The binder covers a patch of helices and loops on the thioredoxin-like protein CXXS1 from grasses (Poaceae), where a loop tryptophan lies beside a helix bearing both nonpolar and polar side chains.

Target sequence: MEIQQQKGVGNSKVVKVEKEESWDLFVNQASNEGHPVVAHFGASWCVTSLSMNYKFEELAQTHPEILFLYVDVDDVQSVSSKLGVKAMPTFFLIKDKEVVNKIVGANPDEVKKMVDASAESFGVTAPPDIVVE

Starting minibinder, 79 residues: QYPYPPSSANRVAENEEGRKVIEELVRLVDEIEDEEELERIVDEREEEFKRNSGEDPEDIAEFFRQLEEFLILELRSNQ

Computed backbone of the complex, before any changes:
């Protein structure tokens, strides 16, 4: 990632959730395909949420097996309410439609650890017919 | 409950100039070698922002405090 890509041009791997129906669709599809979901609940007025967006994109680029979602709490209040989001930013790890981890605050190292731990529990999903060991 | 947590920095973060500062400093943090250099850069940007913007100085100070806190965490993560 180059710094210039942050000027609003580039192919982002983080999917913005714009309405509740999209959230339901994405979480259900990820469950059906066996992919973990990492979701960033943030806001366009929150300094630390905005700062974390750059790091969230880096994680998304390096973990193609995980679905990364961004939810603006002002745009999709129903989802943030259902998940009990009380502070910004908040990050969730979701497996099989179930929240299995939650991080409150913009701590890049904690979010990276959560993402890496998801990949480890998922790490036996290398192409199943590869007998190269 | 809240779409708006109580933060005086919100007004600055909604401002285009505030967003440009976030973008600039988050990009630069990967090139900064230590916290002392980071603190110096942040202080310089804060003083410049105070001189050039119409935002409340207390709002500006809180904005830069929150941004610096994040940048310090990111710098340490890069170590």
């Amino acid at each position: 990632m180059e710094i210039q890509q942050q000027k609003g041009v580039g192919n982002s791997k983080v999917v913005k959730v714009e309405k509740e129906e999209s959230w339901d669709l994405f979480v259900n599809q990820a469950s059906n395909e066996g992919h973990p979901v990492v979701a960033h609940f943030g806001a366009s007025w929150c300094v630390t949420s905005l700062s974390m967006n750059y790091k969230f994109e880096e994680l998304a680029q390096t973990h193609p097996e995980i679905l990364f979602l961004y939810v603006d709490v002002d745009d999709v209040q129903s989802v943030s309410s259902k998940l009990g989001v009380k502070a910004m930013p908040t990050f969730f790890l979701i497996k099989d439609k179930e929240v299995v981890n939650k991080i409150v605050g913009a701590n890049p190292d904690e979010v990276k650890k959560m993402v890496d731990a998801s990949a480890e529990s998922f790490g036996v999903t290398a192409p199943p017919d590869i007998v190269v060991e | 409950q809240y779409p708006y947590p109580p933060s005086s920095a919100n007004r600055v973060a909604e401002n285009e100039e505030g967003r440009k500062v976030i973008e600039e400093l988050v990009r630069l943090v990967d090139e900064i070698e230590d916290e002392e250099e980071l603190e110096r850069i942040v202080d310089e940007r804060e003083e410049e922002f105070k001189r050039n913007s119409g935002e409340d100085p207390e709002d500006i100070a809180e904005f830069f405090r929150q941004l610096e806190e994040f940048l310090i965490l990111e710098l340490r993560s890069n170590q």

The binder's N-terminal loop and helix 1 gather around target Trp45. Its helices 2 and 4 cover the target helix running through Val47, Ser51 and Tyr54, and helix 4 also reaches target Ala106 and Pro108. All structures and binding effects are computed, and none has been tested experimentally. Each mutant is made from, and compared with, the best design so far, called the incumbent.

## Mutant 1

The edit p.Leu73Val shortens a helix 4 residue that grazes target Ala106 and Pro108. The mutant ranks lower and is dropped. Valine keeps only a faint contact with target Pro108, suggesting that leucine's reach is useful.

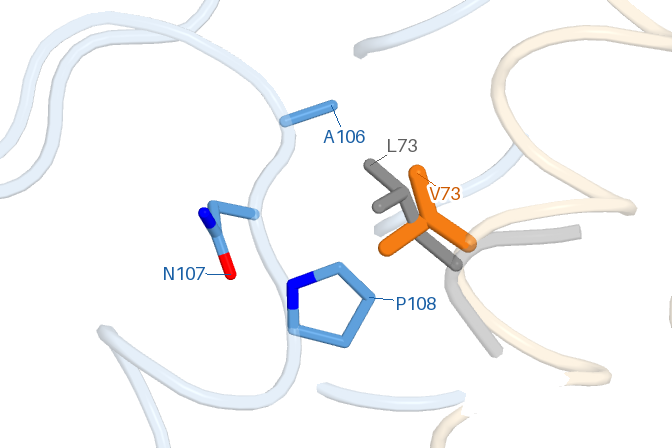
The p.Leu73Val edit, with the old side chain gray, the new one orange, and target Ala106, Asn107 and Pro108 blue. Throughout, dashed lines are the polar contacts of just the one model drawn; the text counts only contacts that most of the models share.

## Mutant 2

Here p.Pro3Phe, p.Asn10Gln and p.Glu23Arg come together. Binder Pro3 brushes target Trp45 and Asp74, binder Asn10 rests on that tryptophan, and binder Glu23 meets target Tyr54. Computed binding goes down sharply, and the incumbent stays. No reliable bound arrangement emerges, so contacts cannot identify the cause.

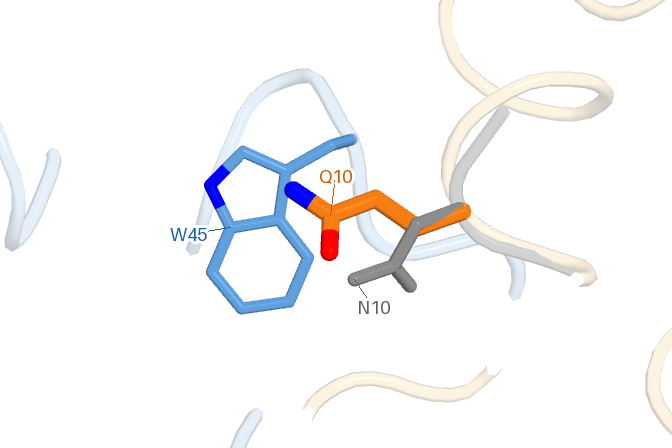
The p.Asn10Gln edit beside target Trp45, overlaid on the incumbent's pose.

## Mutant 3

The edits are p.Asn10Asp, p.Arg19Val and p.Ser77Asn. The old residues, respectively, lie against target Trp45, hydrogen-bond to the backbone of target Ser44 and graze target Asp109. The mutant scores below the incumbent and is discarded.

Binder Asp10 and Pro6 contact the tryptophan, and Asn77 settles against target Asp109. However, Val19 only brushes target Leu50, and binder Glu23 leaves target Tyr54. That loss and the missing hydrogen bond may outweigh the gains.

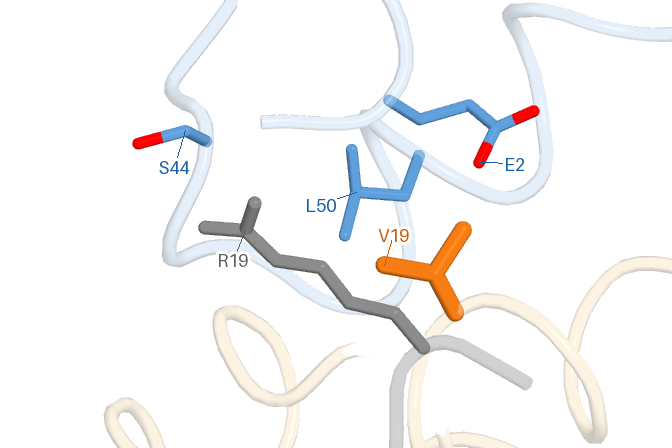
The p.Arg19Val edit with target Glu2, Ser44 and Leu50.

## Mutant 4

This mutant combines p.Arg27Gln, p.Phe63Gly and p.Leu73Trp. In the binder, Arg27 has no lasting target contact, Phe63 covers target Val47, and Leu73 skims target Ala106 and Pro108. It ranks far lower and is rejected. Its placement is uncertain; glycine may remove packing and loosen helix 4, while tryptophan may crowd the interface.

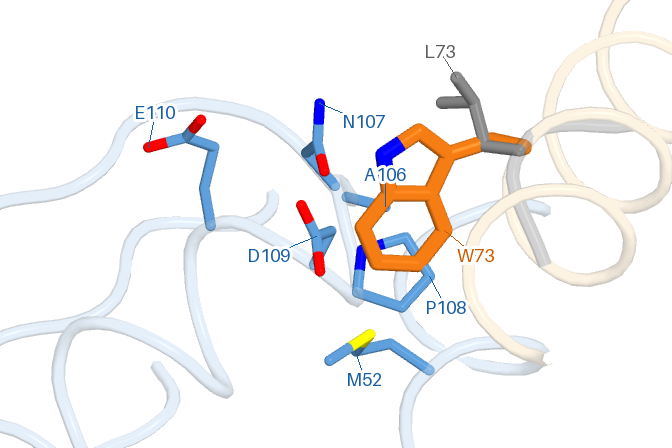
The p.Leu73Trp edit on the incumbent's pose, near target Met52, Ala106 and Pro108.

## Mutant 5

Alone, p.Pro5Val replaces a loop residue lying against target Trp45. The mutant badly underperforms in silico and is set aside. No dependable complex is predicted. Since valine is also nonpolar, proline's ring shape or backbone restraint probably matters.

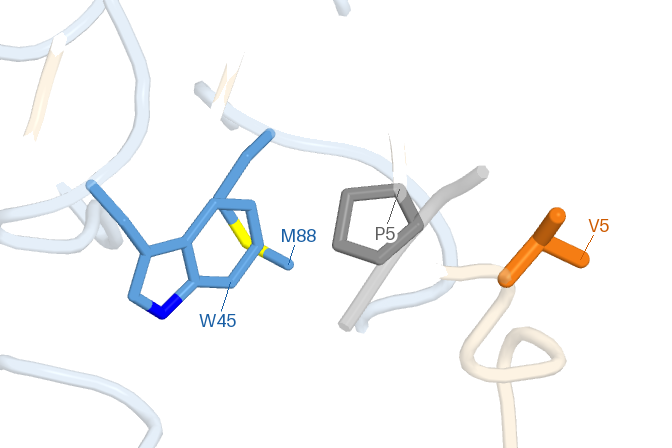
The p.Pro5Val edit on the incumbent's pose, with target Trp45 and Met88.

## Mutant 6

The edits p.Pro5Asn, p.Val29Ile and p.Phe63Leu alter, respectively, a contact with target Trp45, a position without steady contact and a contact with target Val47. Computed binding goes down, leaving the incumbent in place.

Leu63 still meets target Val47, but Asn5 loses the tryptophan. Binder Ile22 also parts from target Ser51, and binder Glu23 from target Tyr54. Thinner packing across the site is a plausible cause.

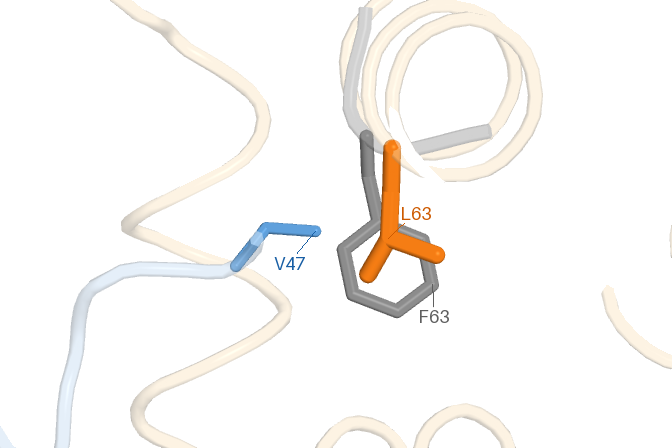
The p.Phe63Leu edit beside target Val47.

## Mutant 7

Next come p.Arg27Met, p.Gln66Phe and p.Phe70Leu. Binder Arg27 has no steady partner, binder Gln66 touches target Val47, and binder Phe70 nestles among target Ser51, Met52, Ala106 and Pro108. The mutant scores far below the incumbent and is dropped. It cannot be placed reliably. Leucine may underfill the space the aromatic ring occupied, though the other edits could contribute.

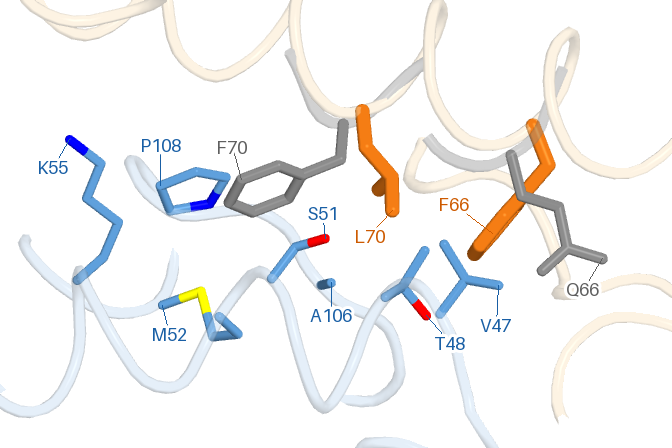
The p.Phe70Leu and p.Gln66Phe edits on the incumbent's pose, with target Val47, Ser51, Met52 and Pro108.

## Mutant 8

The edit p.Glu74Arg reverses the charge of a helix 4 residue touching target Pro108. The result ranks lower and is not kept. Its bound geometry is uncertain, but repulsion between arginine and nearby target Lys55 could be responsible.

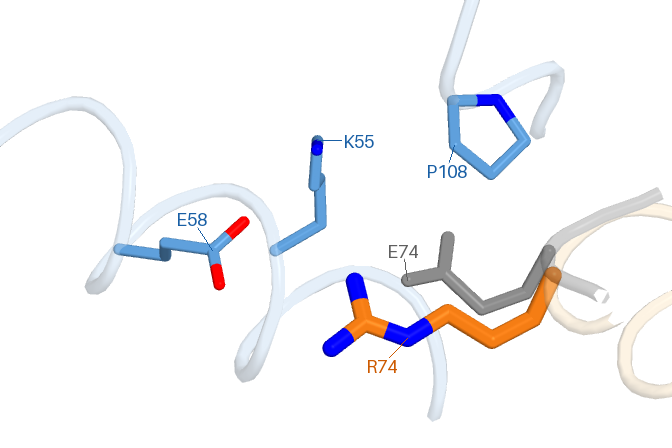
The p.Glu74Arg edit with target Lys55, Glu58 and Pro108.

## Mutant 9

This mutant carries p.Pro3Phe, p.Asn15Thr and p.Glu74Asp. In the binder, Pro3 grazes target Trp45 and Asp74, loop residue Asn15 lacks steady contact, and Glu74 meets target Pro108. Computed binding goes up greatly, and the mutant becomes the incumbent.

Phe3 forms a backbone-to-backbone hydrogen bond with target Lys86, while Thr15 remains unengaged. Asp74 keeps the contact with target Pro108 and adds packing and a salt bridge with target Lys55. The shorter acid may position its charge better, but its contribution cannot be separated from the loop's.

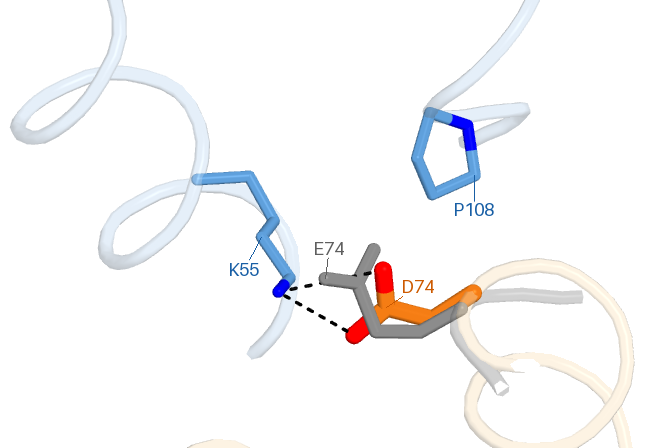
The p.Glu74Asp edit with target Lys55 and Pro108.

## Mutant 10

The edits are p.Gln1Leu, p.Asp30Asn and p.Phe70Gln. Binder Gln1 brushes target Ser81, and binder Asp30 forms a salt bridge with target Lys55 near the like-charged target Glu58. Binder Phe70 spans target Ser51, Met52, Ala106 and Pro108. The mutant underperforms heavily in silico and is discarded. No trustworthy pose results; neutralizing the acid and making the aromatic site polar could both be costly.

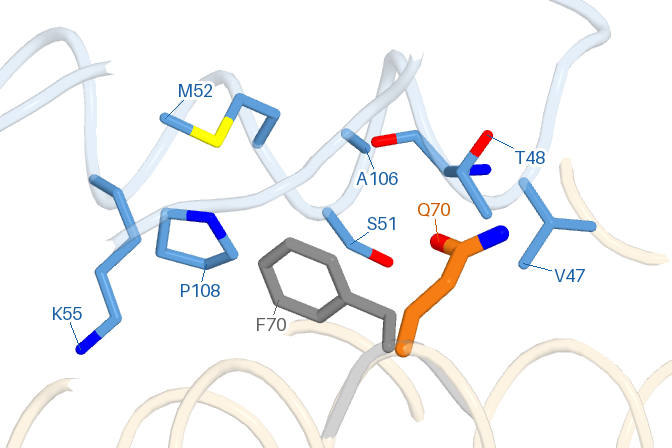
The p.Phe70Gln edit on the incumbent's pose, among target Ser51, Met52, Ala106 and Pro108.

## Mutant 11

Here p.Ile22Met and p.Ser77Arg accompany p.Phe70Ser. In the binder, Ile22 lies on target Leu50 and Ser51, Ser77 now rests against target Asp109, and Phe70 retains its partners. The combination ranks far lower, so the incumbent stands. The model settles on no clear placement. Serine's inability to replace the ring is a likely factor, although no mutant changes position 70 alone.

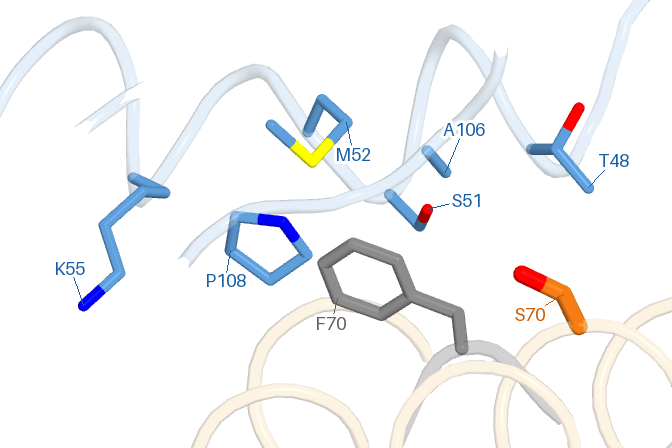
The p.Phe70Ser edit with target Ser51, Met52, Ala106 and Pro108.

## Mutant 12

On its own, p.Asn10Gln lengthens a helix 1 amide touching target Trp45. Computed binding is essentially unchanged, and the edit is not retained. Glutamine contacts the same ring, so the two amides appear interchangeable in this background.

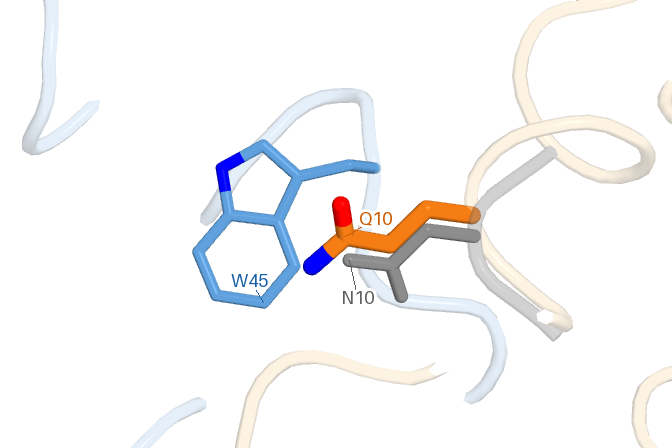
The p.Asn10Gln edit next to target Trp45.

## Mutant 13

This mutant joins p.Tyr2Pro, p.Tyr4Pro and p.Glu23Arg. Binder Tyr2 lies against target Val73, Val85 and Met88, and hydrogen-bonds to target Ser80 and the Val73 backbone. Binder Tyr4 skims target Trp45 and Lys86 through Met88, while binder Glu23 contacts target Tyr54. The mutant scores above the incumbent and replaces it.

Neither proline holds a target contact, Arg23 keeps target Tyr54, and binder Ala13 gains target Val47. With so much lost, contacts do not readily explain the result. The prolines might stiffen the loop in a useful shape.

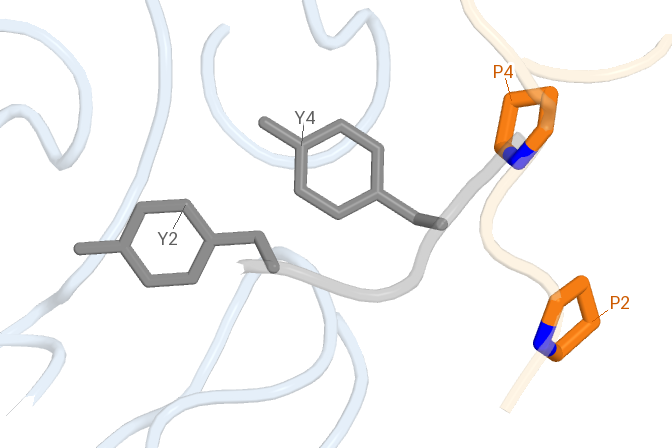
The p.Tyr2Pro and p.Tyr4Pro edits, with the old binder laid onto the new pose.

## Mutant 14

The edit p.Asn10Gln returns on the new incumbent, where Asn10 still touches target Trp45. The mutant outperforms it in silico and is carried forward.

Gln10 stays on the tryptophan. Binder Glu14 gains packing and a hydrogen bond with target Ser44, as binder Arg19 loses its bond to that residue's backbone, and binder Ile22 gains target Val47. Because the same edit was neutral earlier, its benefit probably depends on the intervening edits, perhaps through a small shift in seating.

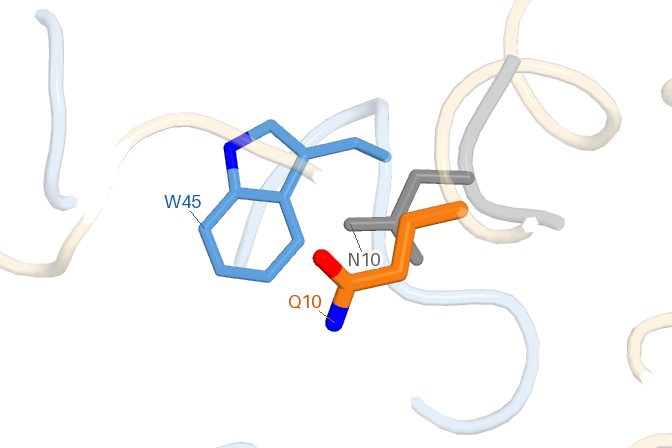
The p.Asn10Gln edit and target Trp45.

## Mutant 15

The edits p.Val12Ile, p.Lys20Arg and p.Ile41Val fall in helices 1, 2 and 3, at positions without steady target contact. The mutant ranks about level with the incumbent, which stays. The new residues are equally unengaged, and such conservative swaps presumably leave the interface undisturbed.

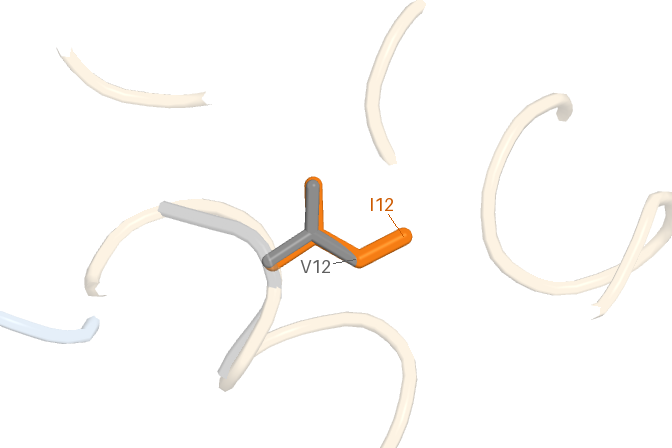
The p.Val12Ile edit, with no target residue near enough to draw.

## Mutant 16

Together, p.Arg23Phe, p.Phe63Ile and p.Leu67Gln replace a helix 2 residue on target Tyr54 and two helix 4 residues on target Val47. Computed binding goes down steeply, and the edits are rejected. No convincing complex is predicted. A branched isoleucine and a polar glutamine may spoil the nonpolar cover over target Val47, though losing the arginine could also matter.

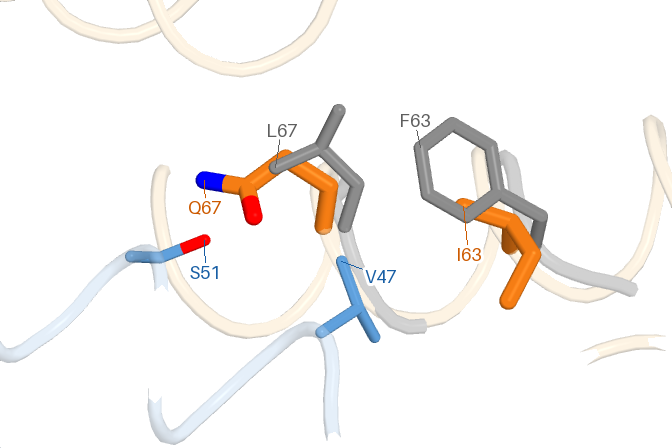
The p.Leu67Gln and p.Phe63Ile edits on the incumbent's pose, with target Val47 and Ser51.

## The resulting design

Mutant 14 is the overall best and ranks far higher than the start in predicted binding.

Final sequence: QPFPPPSSAQRVAETEEGRKVIRELVRLVDEIEDEEELERIVDEREEEFKRNSGEDPEDIAEFFRQLEEFLILDLRSNQ

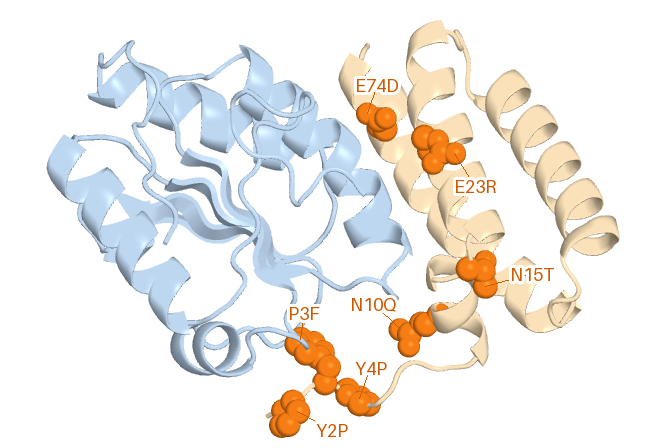
The final complex, with the target pale blue, the binder pale orange and side chains that differ from the start as orange spheres.

It carries p.Tyr2Pro, p.Pro3Phe, p.Tyr4Pro, p.Asn10Gln, p.Asn15Thr, p.Glu23Arg and p.Glu74Asp. These include all the edits of mutant 2, which ranked far lower on the starting sequence, so their predicted value depends on context.

The predictions favor a binder that surrounds target Trp45, here with Phe3, Pro6, Gln10, Ala13 and Glu14. Set in a proline-rich loop, binder Phe3 also reaches target Val73, Val85, Lys86 and Met88. Along the target helix, they favor nonpolar binder residues Ile22, Val26, Phe63 and Leu67, with a long side chain at position 23 against target Tyr54. Aromatic Phe70 bridges that helix and target Ala106 and Pro108, while acids at binder positions 30 and 74 pair with target Lys55.

Single edits argue against valine at binder positions 5 and 73 and arginine at 74. Combined edits suggest, less directly, avoiding replacements of binder Phe63 or Phe70, a polar residue at 67, and loss of the charge at 30.